# Nanobody mutations against UPF0102 protein HKN81_01090

Target, UPF0102 protein HKN81_01090 from a Gammaproteobacteria bacterium: MAEHLESGRGAERLARTRLERGGLSWIASNYRCRLGELDLVMSDDATLVVVEVRYRRSTRLMNPCETLTAPKLRRVALATRHFVQRHRRWRDAPVRFDVVGIHGPLNDARMNWIRGAFTIDNL

Starting nanobody, numbered sequentially along the chain: EVQLVESGGGLVQAGGSLRLSCAASGSIPSDNSMGWYRQAPGKQRVVVASIGTSGSTIYSNSVKGRFTISRDNAKNTVYLQMNSLKPEDTAVYYCWLKLFVMLQYWGQGTQVTVSS

Modelled complex:
Amino acid sequence: MAEHLESGRGAERLARTRLERGGLSWIASNYRCRLGELDLVMSDDATLVVVEVRYRRSTRLMNPCETLTAPKLRRVALATRHFVQRHRRWRDAPVRFDVVGIHGPLNDARMNWIRGAFTIDNL
Amino acid sequence: EVQLVESGGGLVQAGGSLRLSCAASGSIPSDNSMGWYRQAPGKQRVVVASIGTSGSTIYSNSVKGRFTISRDNAKNTVYLQMNSLKPEDTAVYYCWLKLFVMLQYWGQGTQVTVSS
């Protein structure tokens, strides 16, 4: 149980570092509300970027979007709305949804960053 | 459904100005955001500016001080006044509309070419 939490936090830290190296700025981690949860909230210049981090210890290469279900995406959408309502500086910003897939041991992980991995029209 | 119609693109010399327009039509809730993206050859589409119905604006760092976004809420029309144009502003400019938090639409795009 504690080991799984540490693996998830480790994966999120790796994803954040990669995204910052890619030019994104961090806003929030593990944003929670009654309706859902956001792993990472970042900005890319004037765009609000919501990032779902998917970690698997397996070294087999897979599309990280394969594990995102419609109920999960709906909860992400609802939590994003809650976030924007509370952070008015982002109310009128474009919103982009990215996925970072991380697989393998955390000390030798491979990452796949998919920009614009999903939209509301697909839900 | 929503339709976006852009106009105003063209060829201009560096230092010149252009004004882009985009009219949104269809069933458009009053709480919306409009704006502009651009895509340069071989590059990813990036945000230029956005504006809400309250007049609140957000600009990309690359265009601050040179571009001004405005809107006419009665016509659901957004404008982009582009001054002091540079060759690096050359791109296809896409009108953008966001309903609610996440329901987003893009237009067909209008070409802006800035010659040196």

All structures and binding effects described here were computed, and none was measured.

## D to E at position 31

The predicted effect on affinity of D to E at position 31 was negligible. In CDR1, D31 had formed a salt bridge with target R91, whereas the longer E31 found no stable partner, suggesting that the bridge contributed little. The parent sequence was kept.

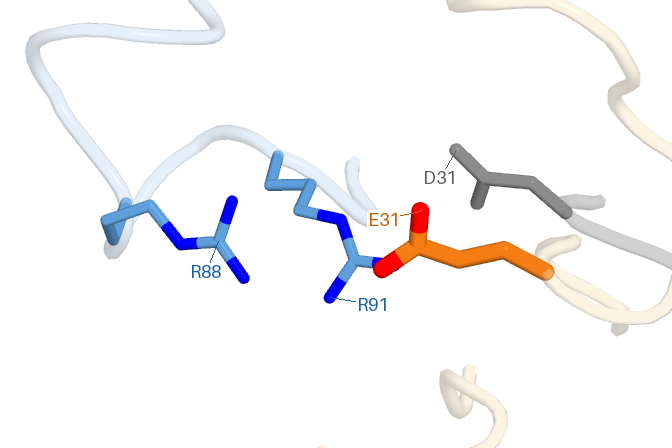
D to E at position 31 near target R88 and R91, with the old side chain gray, the new one orange and target residues blue. Each close-up shows one of several predicted models, with close polar atoms joined by dashes; the text counts only contacts that most of the models share.

## K to D at position 98

The candidate with K to D at position 98 was predicted to bind less tightly than the parent sequence and was dropped. From CDR3, K98 had hydrogen-bonded to the backbone of target R91 and A93. D98, too short and unable to donate such bonds, only grazed A93. Binder S60 also lost its hydrogen bond to target D45. New packing of binder F100 on target R91 and binder V101 on target F97 evidently did not compensate.

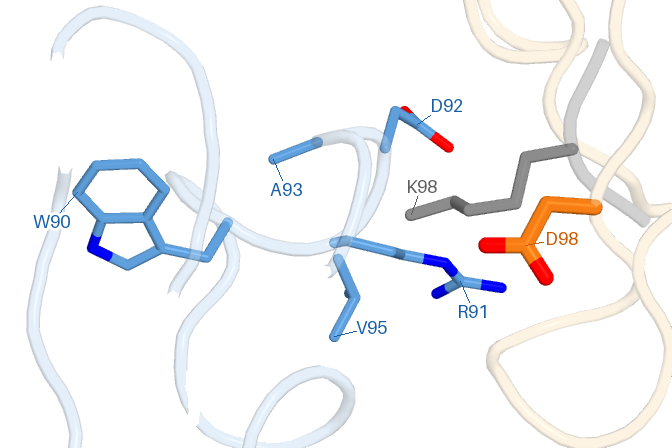
K to D at position 98, with target W90, R91, D92, A93 and V95.

## W to K at position 96, L to I at 103 and Q to W at 104

With the parent sequence as the baseline, these three CDR3 mutations sharply lowered predicted affinity and were discarded. W96 had rested on target A93 and P94, L103 had brushed target I120 and D121, and Q104 had hydrogen-bonded to the backbone of target V95. The candidate could not be placed reliably, so losing the aromatic ring at 96 was only one possible cause.

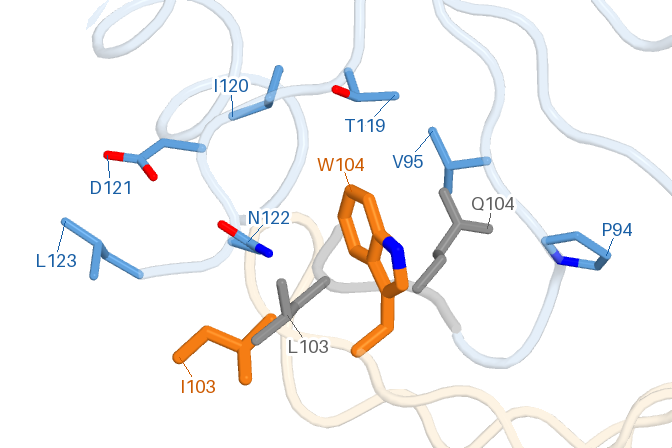
L to I at position 103 and Q to W at 104, with target P94, V95 and T119 through L123.

## Y to W at position 59, L to I at 99 and F to M at 100

Together, these mutations improved predicted binding, and the candidate became the parent sequence. Their own contacts did not explain the gain: W59 in CDR2 only skimmed target D45 and A46, much as Y59 had skimmed A46, and CDR3 positions 99 and 100 made no lasting contact before or after. Elsewhere, binder S56 gained a hydrogen bond to target D92, and binder I58 packed against it. The benefit may have been indirect and could not be assigned to one mutation.

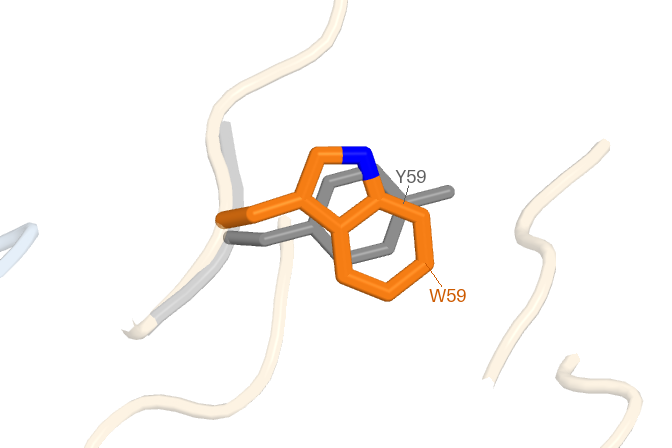
Y to W at position 59, with no target residue near enough to be drawn.

## G to Q at position 52

Against the parent sequence, G to Q at position 52 gave much weaker predicted binding and was not retained. G52 in CDR2 had lain just within reach of target D92, and with Q52 no dependable binding geometry emerged. Glutamine may have crowded D92 or disfavored a backbone shape that glycine allowed.

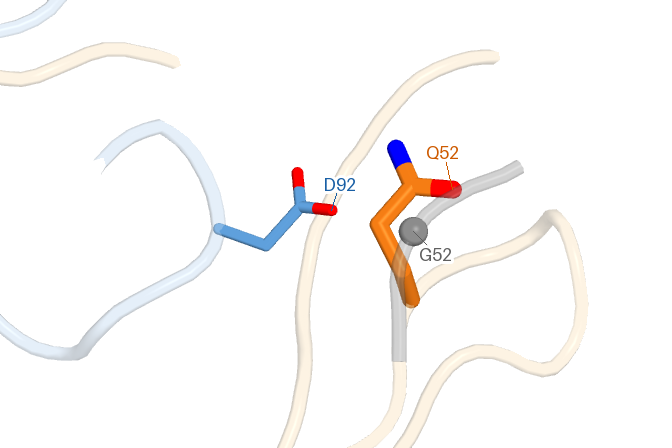
G to Q at position 52, beside target D92.

## S to R at position 33, S to G at 50 and W to H at 96

This triple mutant was expected to bind far more weakly than the parent sequence, which was kept. Binder S33 had hydrogen-bonded to target D92 and S50 to its backbone, while W96 had covered target A93 and P94. The candidate's placement was uncertain. Although arginine could in principle pair with D92, the combination removed both hydroxyls and shrank the ring facing this loop.

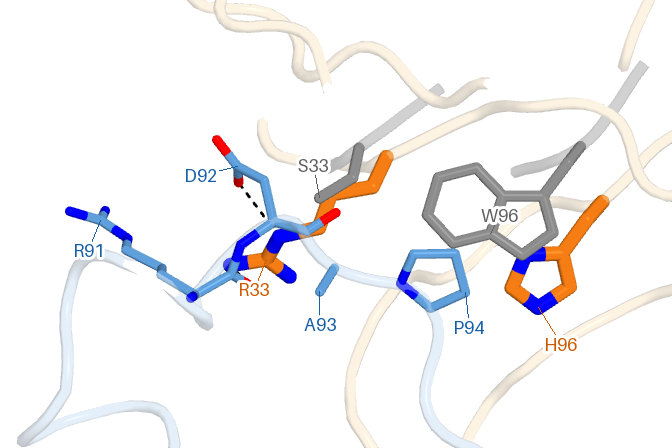
S to R at position 33 and W to H at 96, with target R91, D92, A93 and P94.

## S to T at position 50, I to F at 58 and L to R at 103

The predicted effect of these mutations on affinity was strongly detrimental, and they were dropped. Binder S50 had bonded to the backbone of target D92, I58 had packed against target A46, D92 and A93, and L103 had leaned on target D121. No trustworthy complex resulted. All three side chains grew, so crowding was plausible, but its source was unresolved.

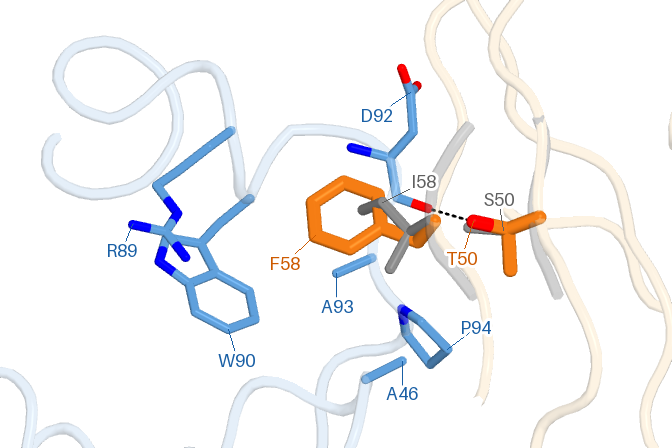
I to F at position 58 and S to T at 50, with target A46, R89, W90, D92, A93 and P94.

## I to T at position 58

The candidate with I to T at position 58 bound less tightly in the model than the parent sequence and was set aside. I58 in CDR2 had spanned target A46, D92 and A93, whereas T58 reached only A46. The smaller, more polar threonine probably covered this surface less well.

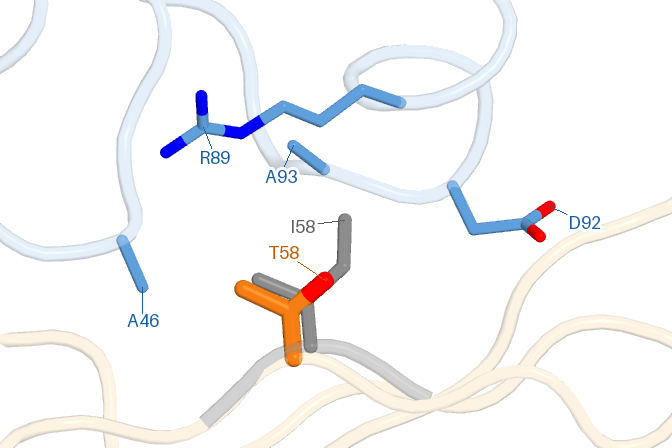
I to T at position 58, with target A46, R89, D92 and A93.

## S to T at position 50, I to L at 51 and L to D at 103

Relative to the parent sequence, these mutations greatly reduced predicted affinity and were not carried forward. Binder S50 had bonded to the backbone of target D92, I51 had grazed that residue, and L103 had packed on target D121. The new binding mode was unresolved. D103 might have repelled D121, but threonine at 50, now present in two unfavorable combinations, was also suspect.

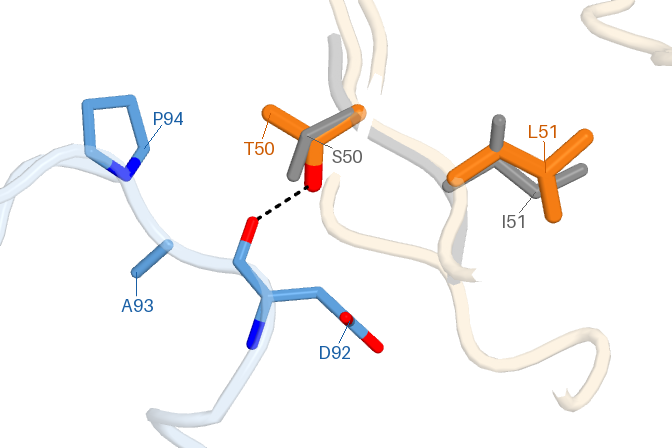
S to T at position 50 and I to L at 51, with target D92, A93 and P94.

## V to W at position 101

V to W at position 101 strengthened predicted binding and entered the parent sequence. V101 in CDR3 had packed on R81 and V84 of a target helix, and W101 extended this to Q85 and R91. The broad indole ring probably suited the valine and the long hydrocarbon segments of these polar side chains. Binder M102 also gained packing on target L123, while binder L103 exchanged target D121 for N122.

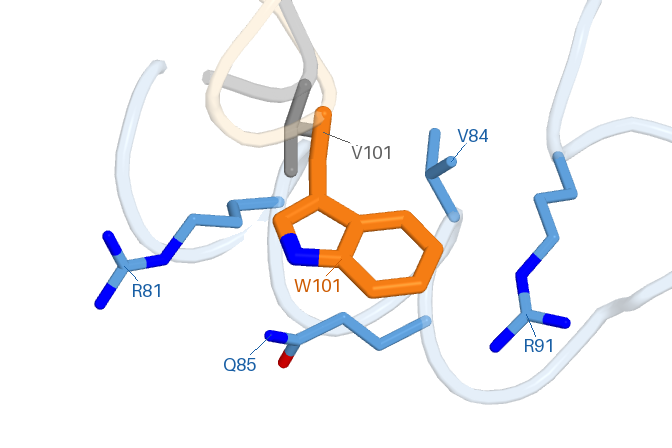
V to W at position 101, with target R81, V84, Q85 and R91.

## Q to S at position 104

Compared with the parent sequence, Q to S at position 104 was far weaker in predicted binding and was discarded. Q104 in CDR3 had packed against target V95 and hydrogen-bonded to its backbone. Serine was apparently too short for either role and only brushed target D121. Binder M102 and L103 also lost their packing on target L123 and N122, respectively, suggesting that Q104 steadied the loop.

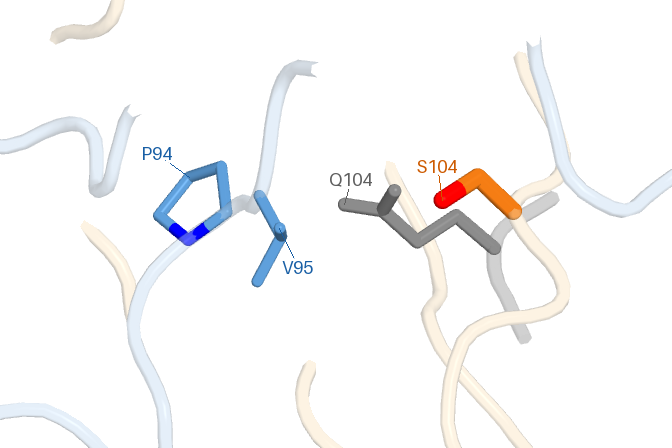
Q to S at position 104, with target P94 and V95.

## S to N at position 33, W to I at 59 and W to H at 101

This candidate was expected to show much weaker binding than the parent sequence and was not kept. Binder S33 had bonded to target D92, W59 had been marginal beside target D45 and A46, and W101 had covered target R81, V84, Q85 and R91. No reliable pose was found. The smaller, more polar histidine might have covered that helix poorly, but its effect was not isolated.

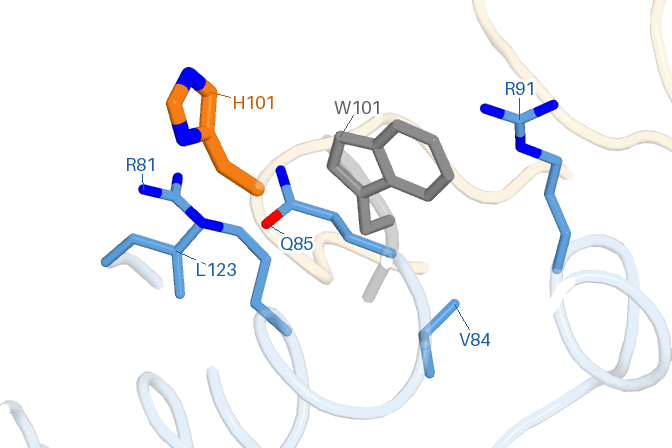
W to H at position 101, overlaid on the parent's pose, with target R81, V84, Q85, R91 and L123.

## S to A at position 33, M to R at 100 and L to Q at 103

The computed effect of these mutations on affinity was detrimental, and the parent sequence stood. Binder A33 still packed on target D92 but lacked serine's hydrogen bond. M100, which by now packed on target L123, gave way to an arginine that only grazed target R81. L103 had contacted target I120, N122 and L123, whereas Q103 merely brushed D121. Neighboring CDR3 residues lost packing on target R91, V95 and L123, although binder M102 gained T80. Both the missing hydrogen bond and the reduced hydrophobic contact may have contributed.

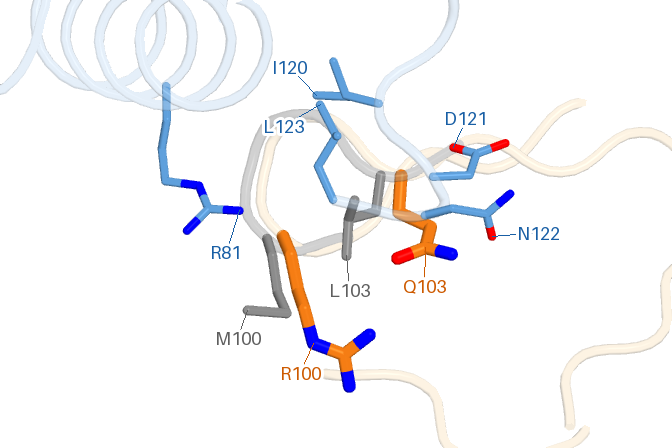
L to Q at position 103 and M to R at 100, with target R81 and I120 through L123.

## L to V at position 103

The candidate with L to V at position 103 was predicted to bind far less tightly than the parent sequence and was dropped. L103 had reached I120, N122 and L123 at the target's C-terminus, but V103 held no persistent contact. Binder M102 also lost target L123 while gaining T80. Hydrophobicity alone seemed insufficient without leucine's reach and shape.

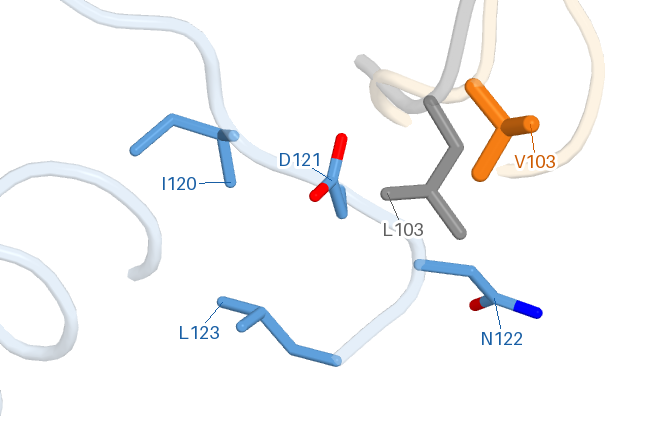
L to V at position 103, with target I120, D121, N122 and L123.

## M to V at position 102

With the parent sequence as the baseline, M to V at position 102 raised predicted affinity and was adopted. M102 in CDR3 had touched target A77, R81, F97, I120 and L123, whereas V102 packed only on T80 and L123. Binder N61 gained another hydrogen bond to target D45. The reduced packing did not explain the improvement, though a compact, less flexible side chain may have seated better.

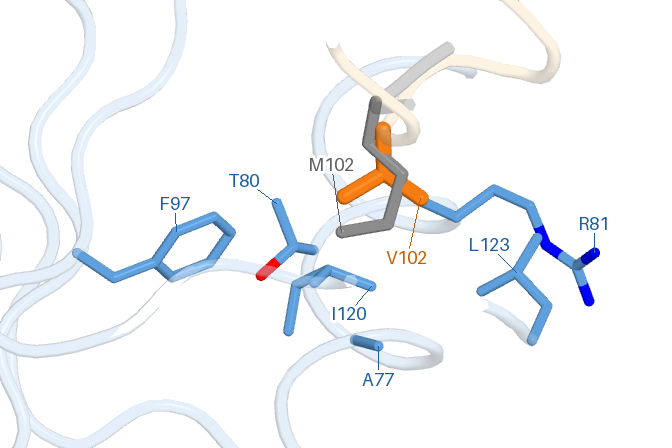
M to V at position 102, with target A77, T80, R81, F97, I120 and L123.

## V to A at position 102

V to A at position 102 greatly weakened predicted binding and was not retained. V102 had packed on target T80 and L123, while A102 only skimmed T80, R81 and I120. Binder M100 lost its packing on target L123, and binder L103 on N122. Alanine probably underfilled a site that valine fitted better than methionine.

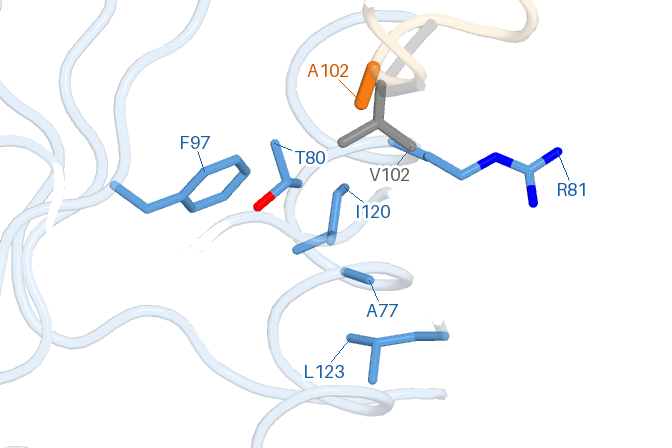
V to A at position 102, with target A77, T80, R81, F97, I120 and L123.

## The best design and the target's preferences

The best design carried Y to W at position 59, L to I at 99, F to M at 100, V to W at 101 and M to V at 102. It was predicted to bind far better than the starting nanobody, with a confidently modelled interface.

Its sequence was: EVQLVESGGGLVQAGGSLRLSCAASGSIPSDNSMGWYRQAPGKQRVVVASIGTSGSTIWSNSVKGRFTISRDNAKNTVYLQMNSLKPEDTAVYYCWLKIMWVLQYWGQGTQVTVSS

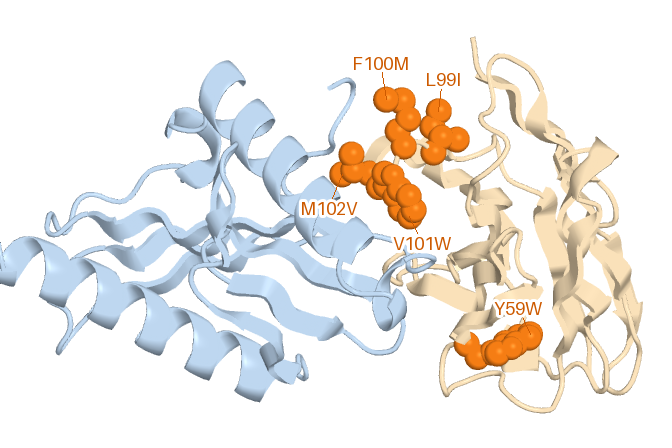
The whole complex, with the target pale blue, the binder pale orange and side chains differing from the start as orange spheres.

The predictions favored well-fitted hydrophobic side chains in CDR3: a large aromatic at 101 against the target's R81 to Q85 helical face, a compact valine at 102 against T80 and L123, and leucine at 103 along the C-terminus. They also favored long hydrogen-bond donors, K98 and Q104, reaching the target backbone at R91, A93 and V95.

Around target D92 to P94, the predictions favored glycine at 52 and isoleucine at 58. Binder S33, S50 and W96 also engaged this loop but were changed only in combinations, all unfavorable. Framework contacts from Y37 and V47 to target P94, and from S60 and N61 to target D45, were never tested by mutation.

The predictions argued against glutamine at 52, an acid at 98, and shortening the retained side chains at 58, 102, 103 or 104.